A minibinder against the endoribonuclease YbeY

Our target is the endoribonuclease YbeY from a Clostridiales bacterium.

The target sequence: MAIVFNNEQDKMTVEPSWEKLMEQAAEICLKNEEIPPEVQIGVTFIDNEGIREINREYREKDTATDVLSFPMYEADEELDDFELVLFGDIVISLERAEEQRTEYGHSLTREVLYLFCHGMLHLCGYDHESEDEKKIMREKEEAILGQIGQSR

The starting design, an 84-residue minibinder: MDFRKEFRELAQKFLKAPDDSEAREEFEEQLRELIRESPDQENVRYLLFHFLAQNGIHISEFRRLMRRARRHRRDDDDDERDRR

Computed backbone of the complex, before any changes:
Amino acid sequence: MAIVFNNEQDKMTVEPSWEKLMEQAAEICLKNEEIPPEVQIGVTFIDNEGIREINREYREKDTATDVLSFPMYEADEELDDFELVLFGDIVISLERAEEQRTEYGHSLTREVLYLFCHGMLHLCGYDHESEDEKKIMREKEEAILGQIGQSR
Amino acid sequence: MDFRKEFRELAQKFLKAPDDSEAREEFEEQLRELIRESPDQENVRYLLFHFLAQNGIHISEFRRLMRRARRHRRDDDDDERDRR
């Protein structure tokens, strides 16, 4: 398993600990979902303006958001039998994460890892169109966060 | 034809020798051919352009090629752009 990190913003400091925490979270997520660990995941840190532009260009929505996920595989699609499989990309607005963590009363690290876990579950094929799906995703996200020491 | 699946195969082959100029030229030519032969796949554009940028490949030509293929190959069908 490999995560390729890109920092495309300068408003927030990217903490060195985040790379290891995200690798740990991804490993747990893939194991829980019975997905082979030989995947590559892209993570991009961006600001509100940047993620609004991506949302507009690729989703036709002109709004800032906190996280975007771009899966390489559809939910019912089998992974290719490669040595390392391109699994998808996750885009996180650190500016939005800082706003939200202040509202929720927890650390920026926890908020960033929460958004990452949320994106990971989307790459795995989860959606939250129903209340049952929202509950399932939330439970899975909190379980992963607990295992990496980022509980509420 | 499944554009996303074909792209994954091209990308995997390129990644075996990403610094080889012949492998890069072959990848770019095969990608041009794939875009010309396939209907526009709007839901894969971010992954494609991000992959190109990560590997130092100019995206402007491919962006124009995808726009041109859209005008020649399909009517507008926008209902899939919010899927994941």
């Amino acid at each position: 398993m490999a995560i390729v990190f890109n920092n495309e913003q300068d408003k927030m400091t990217v903490e060195p600990s985040w790379e290891k925490l995200m690798e740990q979270a991804a490993e747990i997520c893939l194991k829980n979902e019975e997905i082979p660990p030989e995947v590559q995941i892209g993570v991009t840190f961006i600001d509100n303006e940047g993620i609004r532009e991506i949302n507009r260009e690729y989703r036709e929505k002109d709004t800032a958001t906190d996280v975007l996920s771009f899966p390489m595989y559809e939910a019912d699609e089998e992974l290719d039998d490669f040595e390392l499989v391109l699994f998808g990309d996750i885009v996180i607005s650190l500016e939005r994460a800082e706003e939200q963590r202040t509202e929720y009363g927890h650390s920026l690290t926890r908020e960033v890892l929460y958004l990452f876990c949320h994106g990971m579950l989307h790459l795995c094929g989860y959606d939250h169109e129903s209340e049952d799906e929202k509950k399932i995703m939330r439970e899975k996200e909190e379980a992963i966060l607990g295992q990496i020491g980022q509980s509420r | 034809m499944d554009f996303r699946k074909e792209f994954r195969e091209l990308a995997q082959k390129f990644l075996k020798a990403p610094d080889d100029s012949e492998a890069r030229e072959e990848f770019e030519e095969q990608l041009r051919e794939l875009i010309r032969e396939s209907p526009d796949q709007e839901n894969v554009r971010y992954l494609l352009f991000h992959f190109l940028a990560q590997n130092g490949i100019h995206i402007s030509e491919f962006r124009r090629l995808m726009r041109r293929a859209r005008r020649h190959r399909r009517d507008d069908d926008d209902d899939e752009r919010d899927r994941r």

The site on the target spans a helix carrying E57 and Y58, strands carrying N6, F70 and D89, and loop residues from M72 to L86. The binder meets it with its first and third helices. Every structure and outcome here is a model's prediction, untested by experiment. Mutations are always in the binder, and each design is compared with the working design, the best so far.

We begin with Q12Y, in the first helix, where glutamine rests against target F82. As far as predicted binding goes, the mutation is neutral. Tyrosine also rests on F82 and finds no new partner, so we keep the starting design.

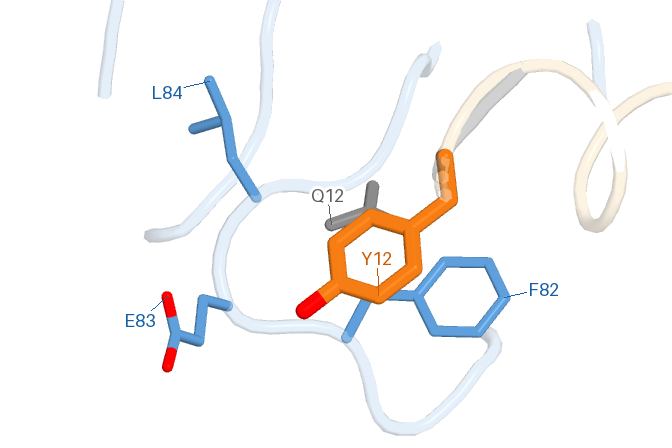
Q12Y near target F82, E83 and L84, with the old side chain gray, the new one orange and target residues blue. The close-ups each come from a single predicted structure, whose polar contacts are dashed; the description keeps to bonds found in a majority of the models.

L47F changes a third-helix leucine lying against target F70, M72, G88 and D89. In this variant, predicted recognition is much poorer. The binder shifts, and the ring reaches L86 but leaves F70, suggesting a poor fit for the space.

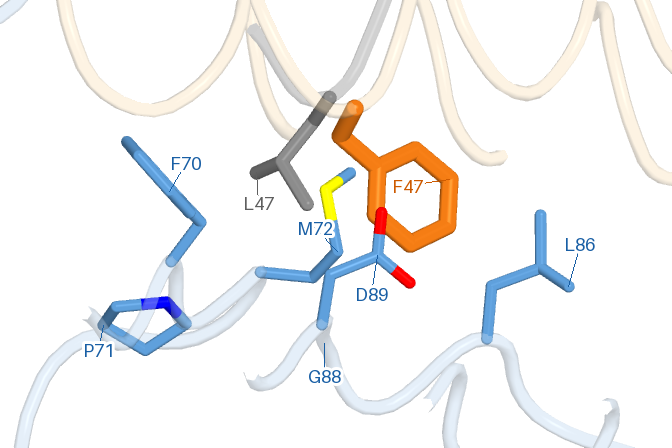
L47F among target F70, M72, L86, G88 and D89.

Next come R4Q, Y46F and L47A. Besides the leucine, these replace R4, which touches target M72 and hydrogen-bonds to the P71 backbone, and Y46, which nestles among target I54, Y58, F70, D89 and V91. If they are made, binding is likely to be far poorer. No reliable complex emerges, and we cannot apportion the blame.

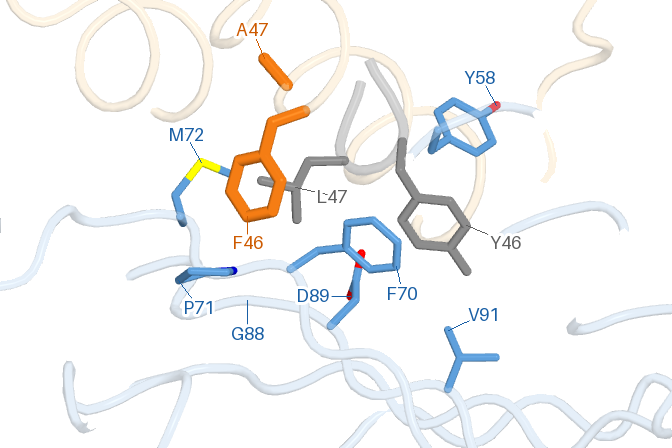
Y46F and L47A overlaid on the earlier pose, near target Y58, F70 and M72.

Now R4Q and Y46F come with L47I, changing the same contacts. Incorporating them is predicted to reduce affinity sharply. The binder's placement is again uncertain, so preserving the leucine's size is not enough in this combination.

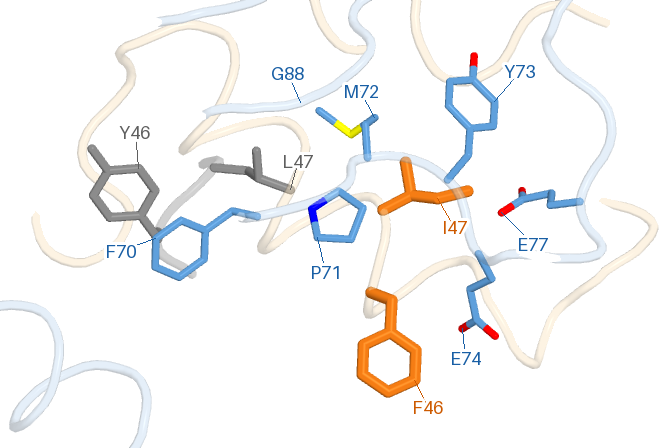
Y46F and L47I overlaid on the earlier pose, near target F70, P71 and M72.

Y46F alone removes just the hydroxyl from the ring beside target Y58 and F70. Applied to this binder, it yields a looser predicted complex. The ring keeps its neighbors but the pose moves, so the hydroxyl may help seat it.

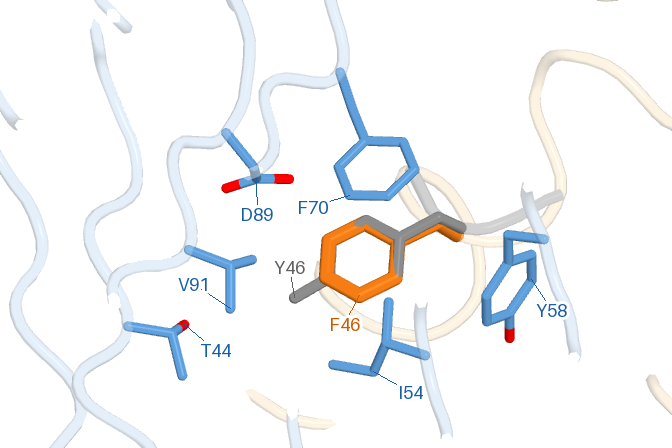
Y46F among target T44, I54, Y58, F70, D89 and V91.

H50S replaces a third-helix histidine that hydrogen-bonds to target N6. Predicted binding trails far behind the working design. The model finds no convincing pose, perhaps because serine is too short to bridge the gap.

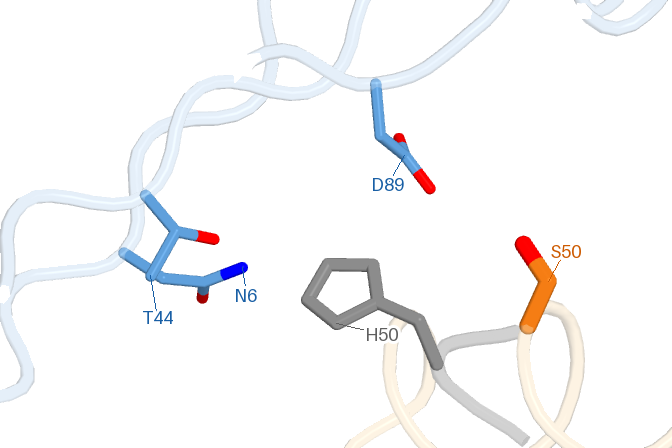
H50S overlaid on the earlier pose, near target N6, T44 and D89.

F51Y adds a hydroxyl to the neighboring ring, which leans on target L86. For predicted binding, this is strongly detrimental. The pose becomes uncertain, possibly because a polar group is costly to bury against leucine.

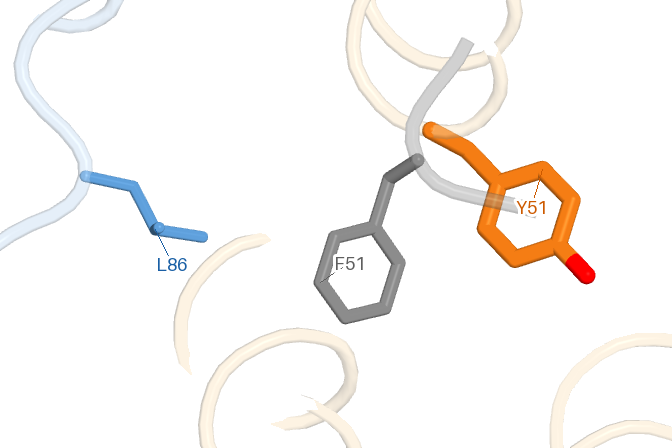
F51Y beside target L86.

E28M, Y46M and Q54Y change a second-helix glutamate without stable target contact, the packed tyrosine, and a glutamine grazing target V4 and N6. Modelled recognition is much poorer, with no dependable pose. Losing the ring at 46 is a plausible cause, though it is not isolated.

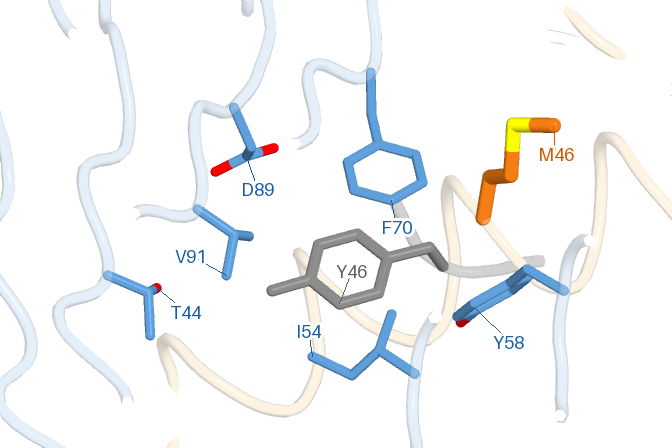
Y46M among target I54, Y58, F70 and V91.

Then we have R8K, R63N and R84E. R8 packs against and hydrogen-bonds to target M72 and Y73, and forms salt bridges with E77 and D80. R63 brushes target E57 and Y58, while R84 has no lasting partner. With these mutations, binding is likely to be far poorer, and no clear pose remains. Lysine keeps the charge at 8 but may not reproduce arginine's hydrogen bonding; the other changes could also matter.

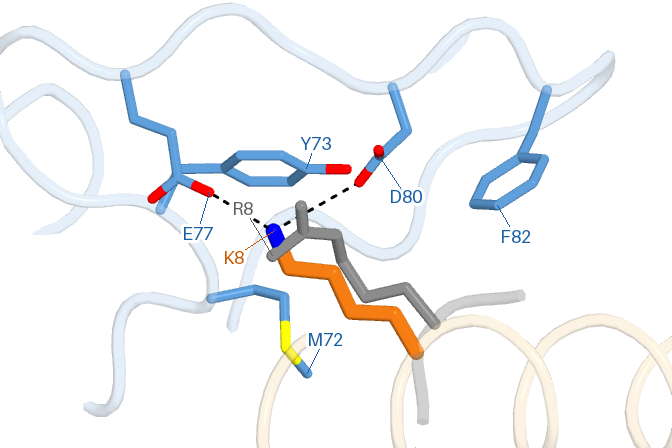
R8K near target M72, Y73, E77 and D80.

R8M changes only that arginine, with its links to the target's acidic loop. Incorporating it is expected to reduce affinity greatly. The complex is no longer well defined, suggesting that a long nonpolar chain cannot replace the charged, hydrogen-bonding tip.

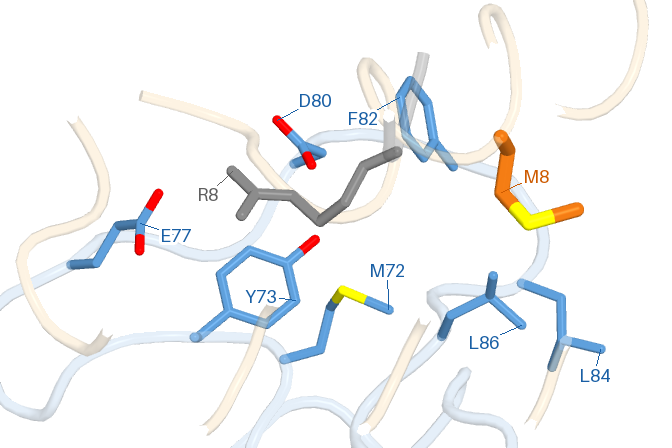
R8M overlaid on the earlier pose, near target M72, Y73, E77 and D80.

Y46A, L47Q and R63K alter both residues flanking target F70, plus the arginine skimming E57 and Y58. They yield a much looser predicted binder, without a trustworthy pose. Removing a ring and making its neighbor polar probably undermines the hydrophobic packing.

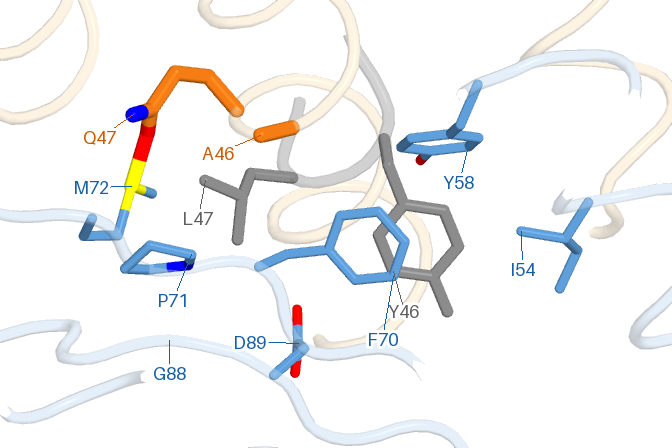
Y46A and L47Q near target Y58, F70, M72 and G88.

Y46I replaces the same tyrosine, alongside R81N and D82Q in the binder's tail, which has no steady hold on the target. Predicted binding falls far short of the working design. Isoleucine keeps target Y58 and F70 but loses I54, D89 and V91. Binder Q12 gains a hydrogen bond to the target L84 backbone, and H50 meets target D89, apparently too little compensation.

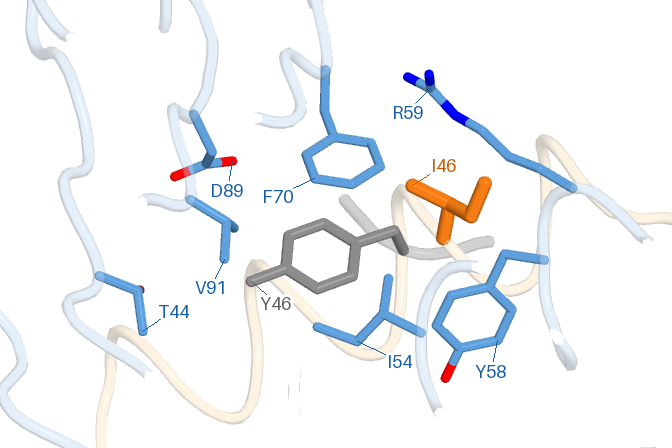
Y46I among target I54, Y58, F70, D89 and V91.

Q12R, R32V and H50S change the contacts with target F82 and N6, plus a second-helix arginine with no regular partner. For predicted binding, the set is very detrimental, leaving the placement unresolved. H50S did this alone, so we learn little about the other mutations.

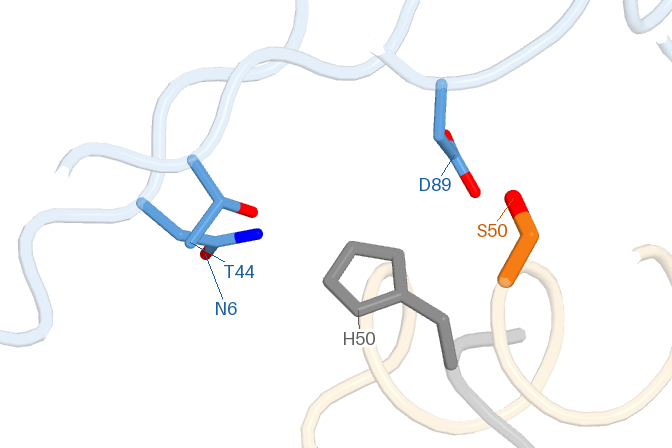
H50S overlaid on the earlier pose, beside target N6, T44 and D89.

R63Y replaces the fourth-helix arginine that only grazes target E57 and Y58. Predicted recognition is much poorer, and no firm pose appears. Such faint contacts do not explain the loss.

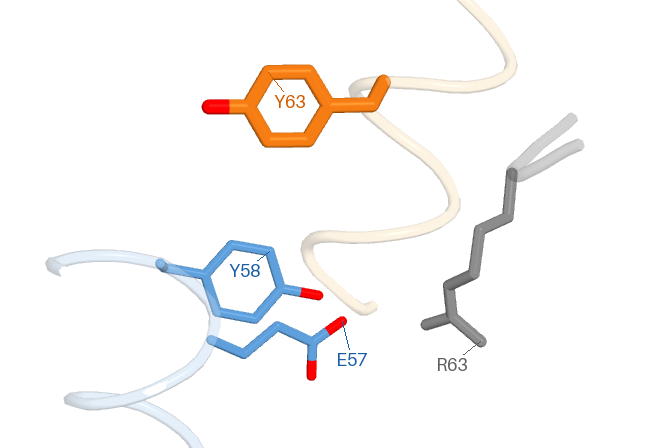
R63Y overlaid on the earlier pose, near target E57 and Y58.

L34A trims a second-helix leucine with no stable target contact. If it is made, binding is likely to be far poorer. The binder has no convincing placement; interface contacts cannot explain this, but the leucine may support the binder's fold.

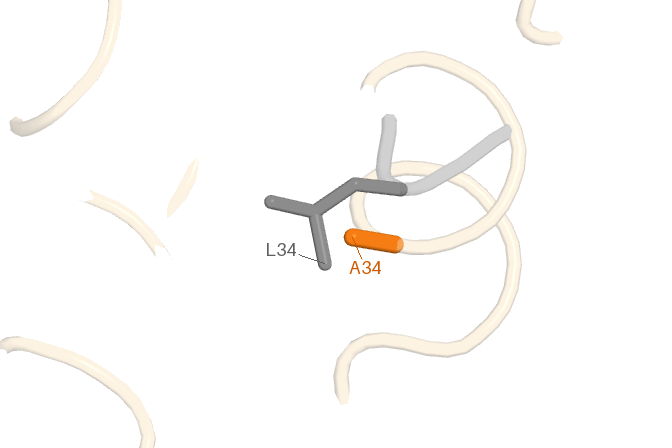
L34A overlaid on the earlier pose, with no target residue close enough to draw.

Q12N shortens the glutamine on target F82 by one carbon. Incorporating it is predicted to boost affinity. The pose shifts, and asparagine hydrogen-bonds to target Y73, D80 and the L86 backbone while packing against F82 and V85. Binder R8 loses its hydrogen bond to Y73, but R4 now engages the target M72 backbone, E74 and E77. The shorter amide seems to fit polar partners that neither glutamine nor tyrosine engaged. This becomes the working design.

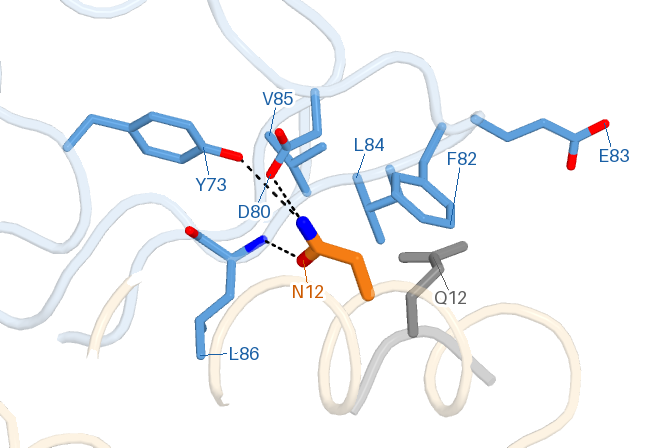
Q12N among target Y73, D80, F82, V85 and L86.

On that background come E42G, N43D and Q54R. Binder E42 and N43, at the start of the third helix, have no consistent partners, while Q54 touches target V4. Together, the mutations yield a tighter predicted binder. D43 packs against target Y58 and F70 and forms a salt bridge with R59. R54 keeps V4, hydrogen-bonds to Q40 and pairs with D89, while G42 makes no steady contact. Binder L15 gains target L84 and R45 bonds to the E57 backbone, though V44 leaves M72. Complementary charges probably help, but no mutation can be credited alone. All three carry forward.

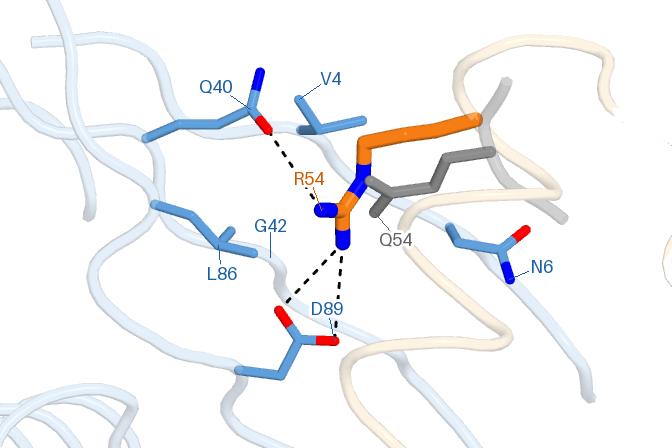
Q54R near target V4, Q40 and D89.

L15I, L31I and I57V change a first-helix leucine lying on target L84 and L86, and two residues without stable target contacts. Predicted binding trails the working design badly. I15 keeps only L84, binder K13 and K16 leave target F82, and D43 leaves Y58. The branched isoleucine may fit poorly, or the other mutations may disturb the fold.

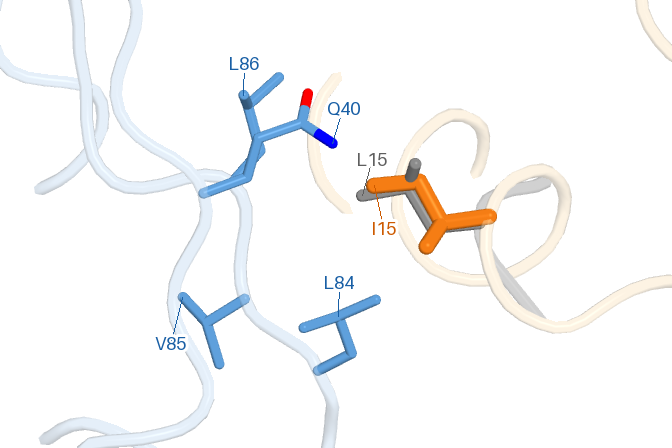
L15I near target L84, V85 and L86.

E9R, F49R and D79G replace two acidic residues lacking steady partners and a phenylalanine now just brushing target Y58. As far as predicted binding goes, they are detrimental. R9 only grazes target F82, and R49 only grazes E57 and Y58. Binder K13 loses F82, and R45 loses its salt bridge to E57, so the added arginines seem to offer little in return.

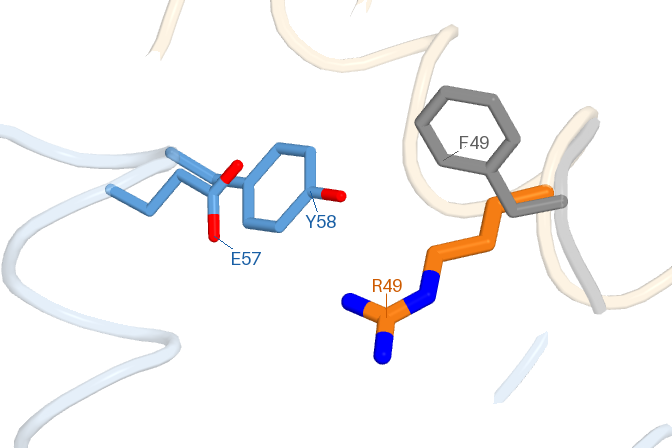
F49R near target E57 and Y58.

The best design therefore carries Q12N, E42G, N43D and Q54R. It is predicted to bind far better than the start, with a confidently modelled interface.

Its sequence: MDFRKEFRELANKFLKAPDDSEAREEFEEQLRELIRESPDQGDVRYLLFHFLARNGIHISEFRRLMRRARRHRRDDDDDERDRR

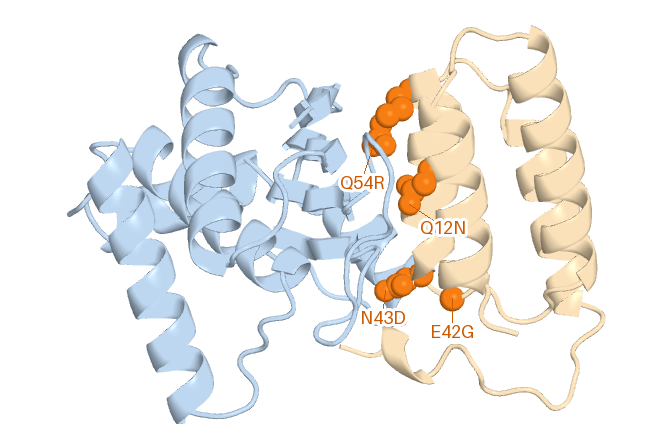
The final complex, with the target pale blue, the binder pale orange and changed side chains as orange spheres.

So what does this target want? The predictions favor a hydrophobic center: tyrosine at binder position 46, which now also hydrogen-bonds to target T44, leucine at 47 against F70 and M72, and phenylalanine at 51 against L86. Binder F7 and L15 extend that packing. Along the target's loop, they favor arginine at 8 for E77 and D80, supported by binder R4 and K5, and a short amide at 12. Around the rim, the best design matches charges, with D43 facing target R59, R45 facing E57 and R54 facing D89.

The predictions argue against removing the hydroxyl at 46, adding one at 51, enlarging 47 to a ring, or stripping the charged tip from 8. They also advise care with binder H50, L34 and R63. None is among the final design's main contacts, yet a single substitution at each greatly weakened the starting design's predicted binding.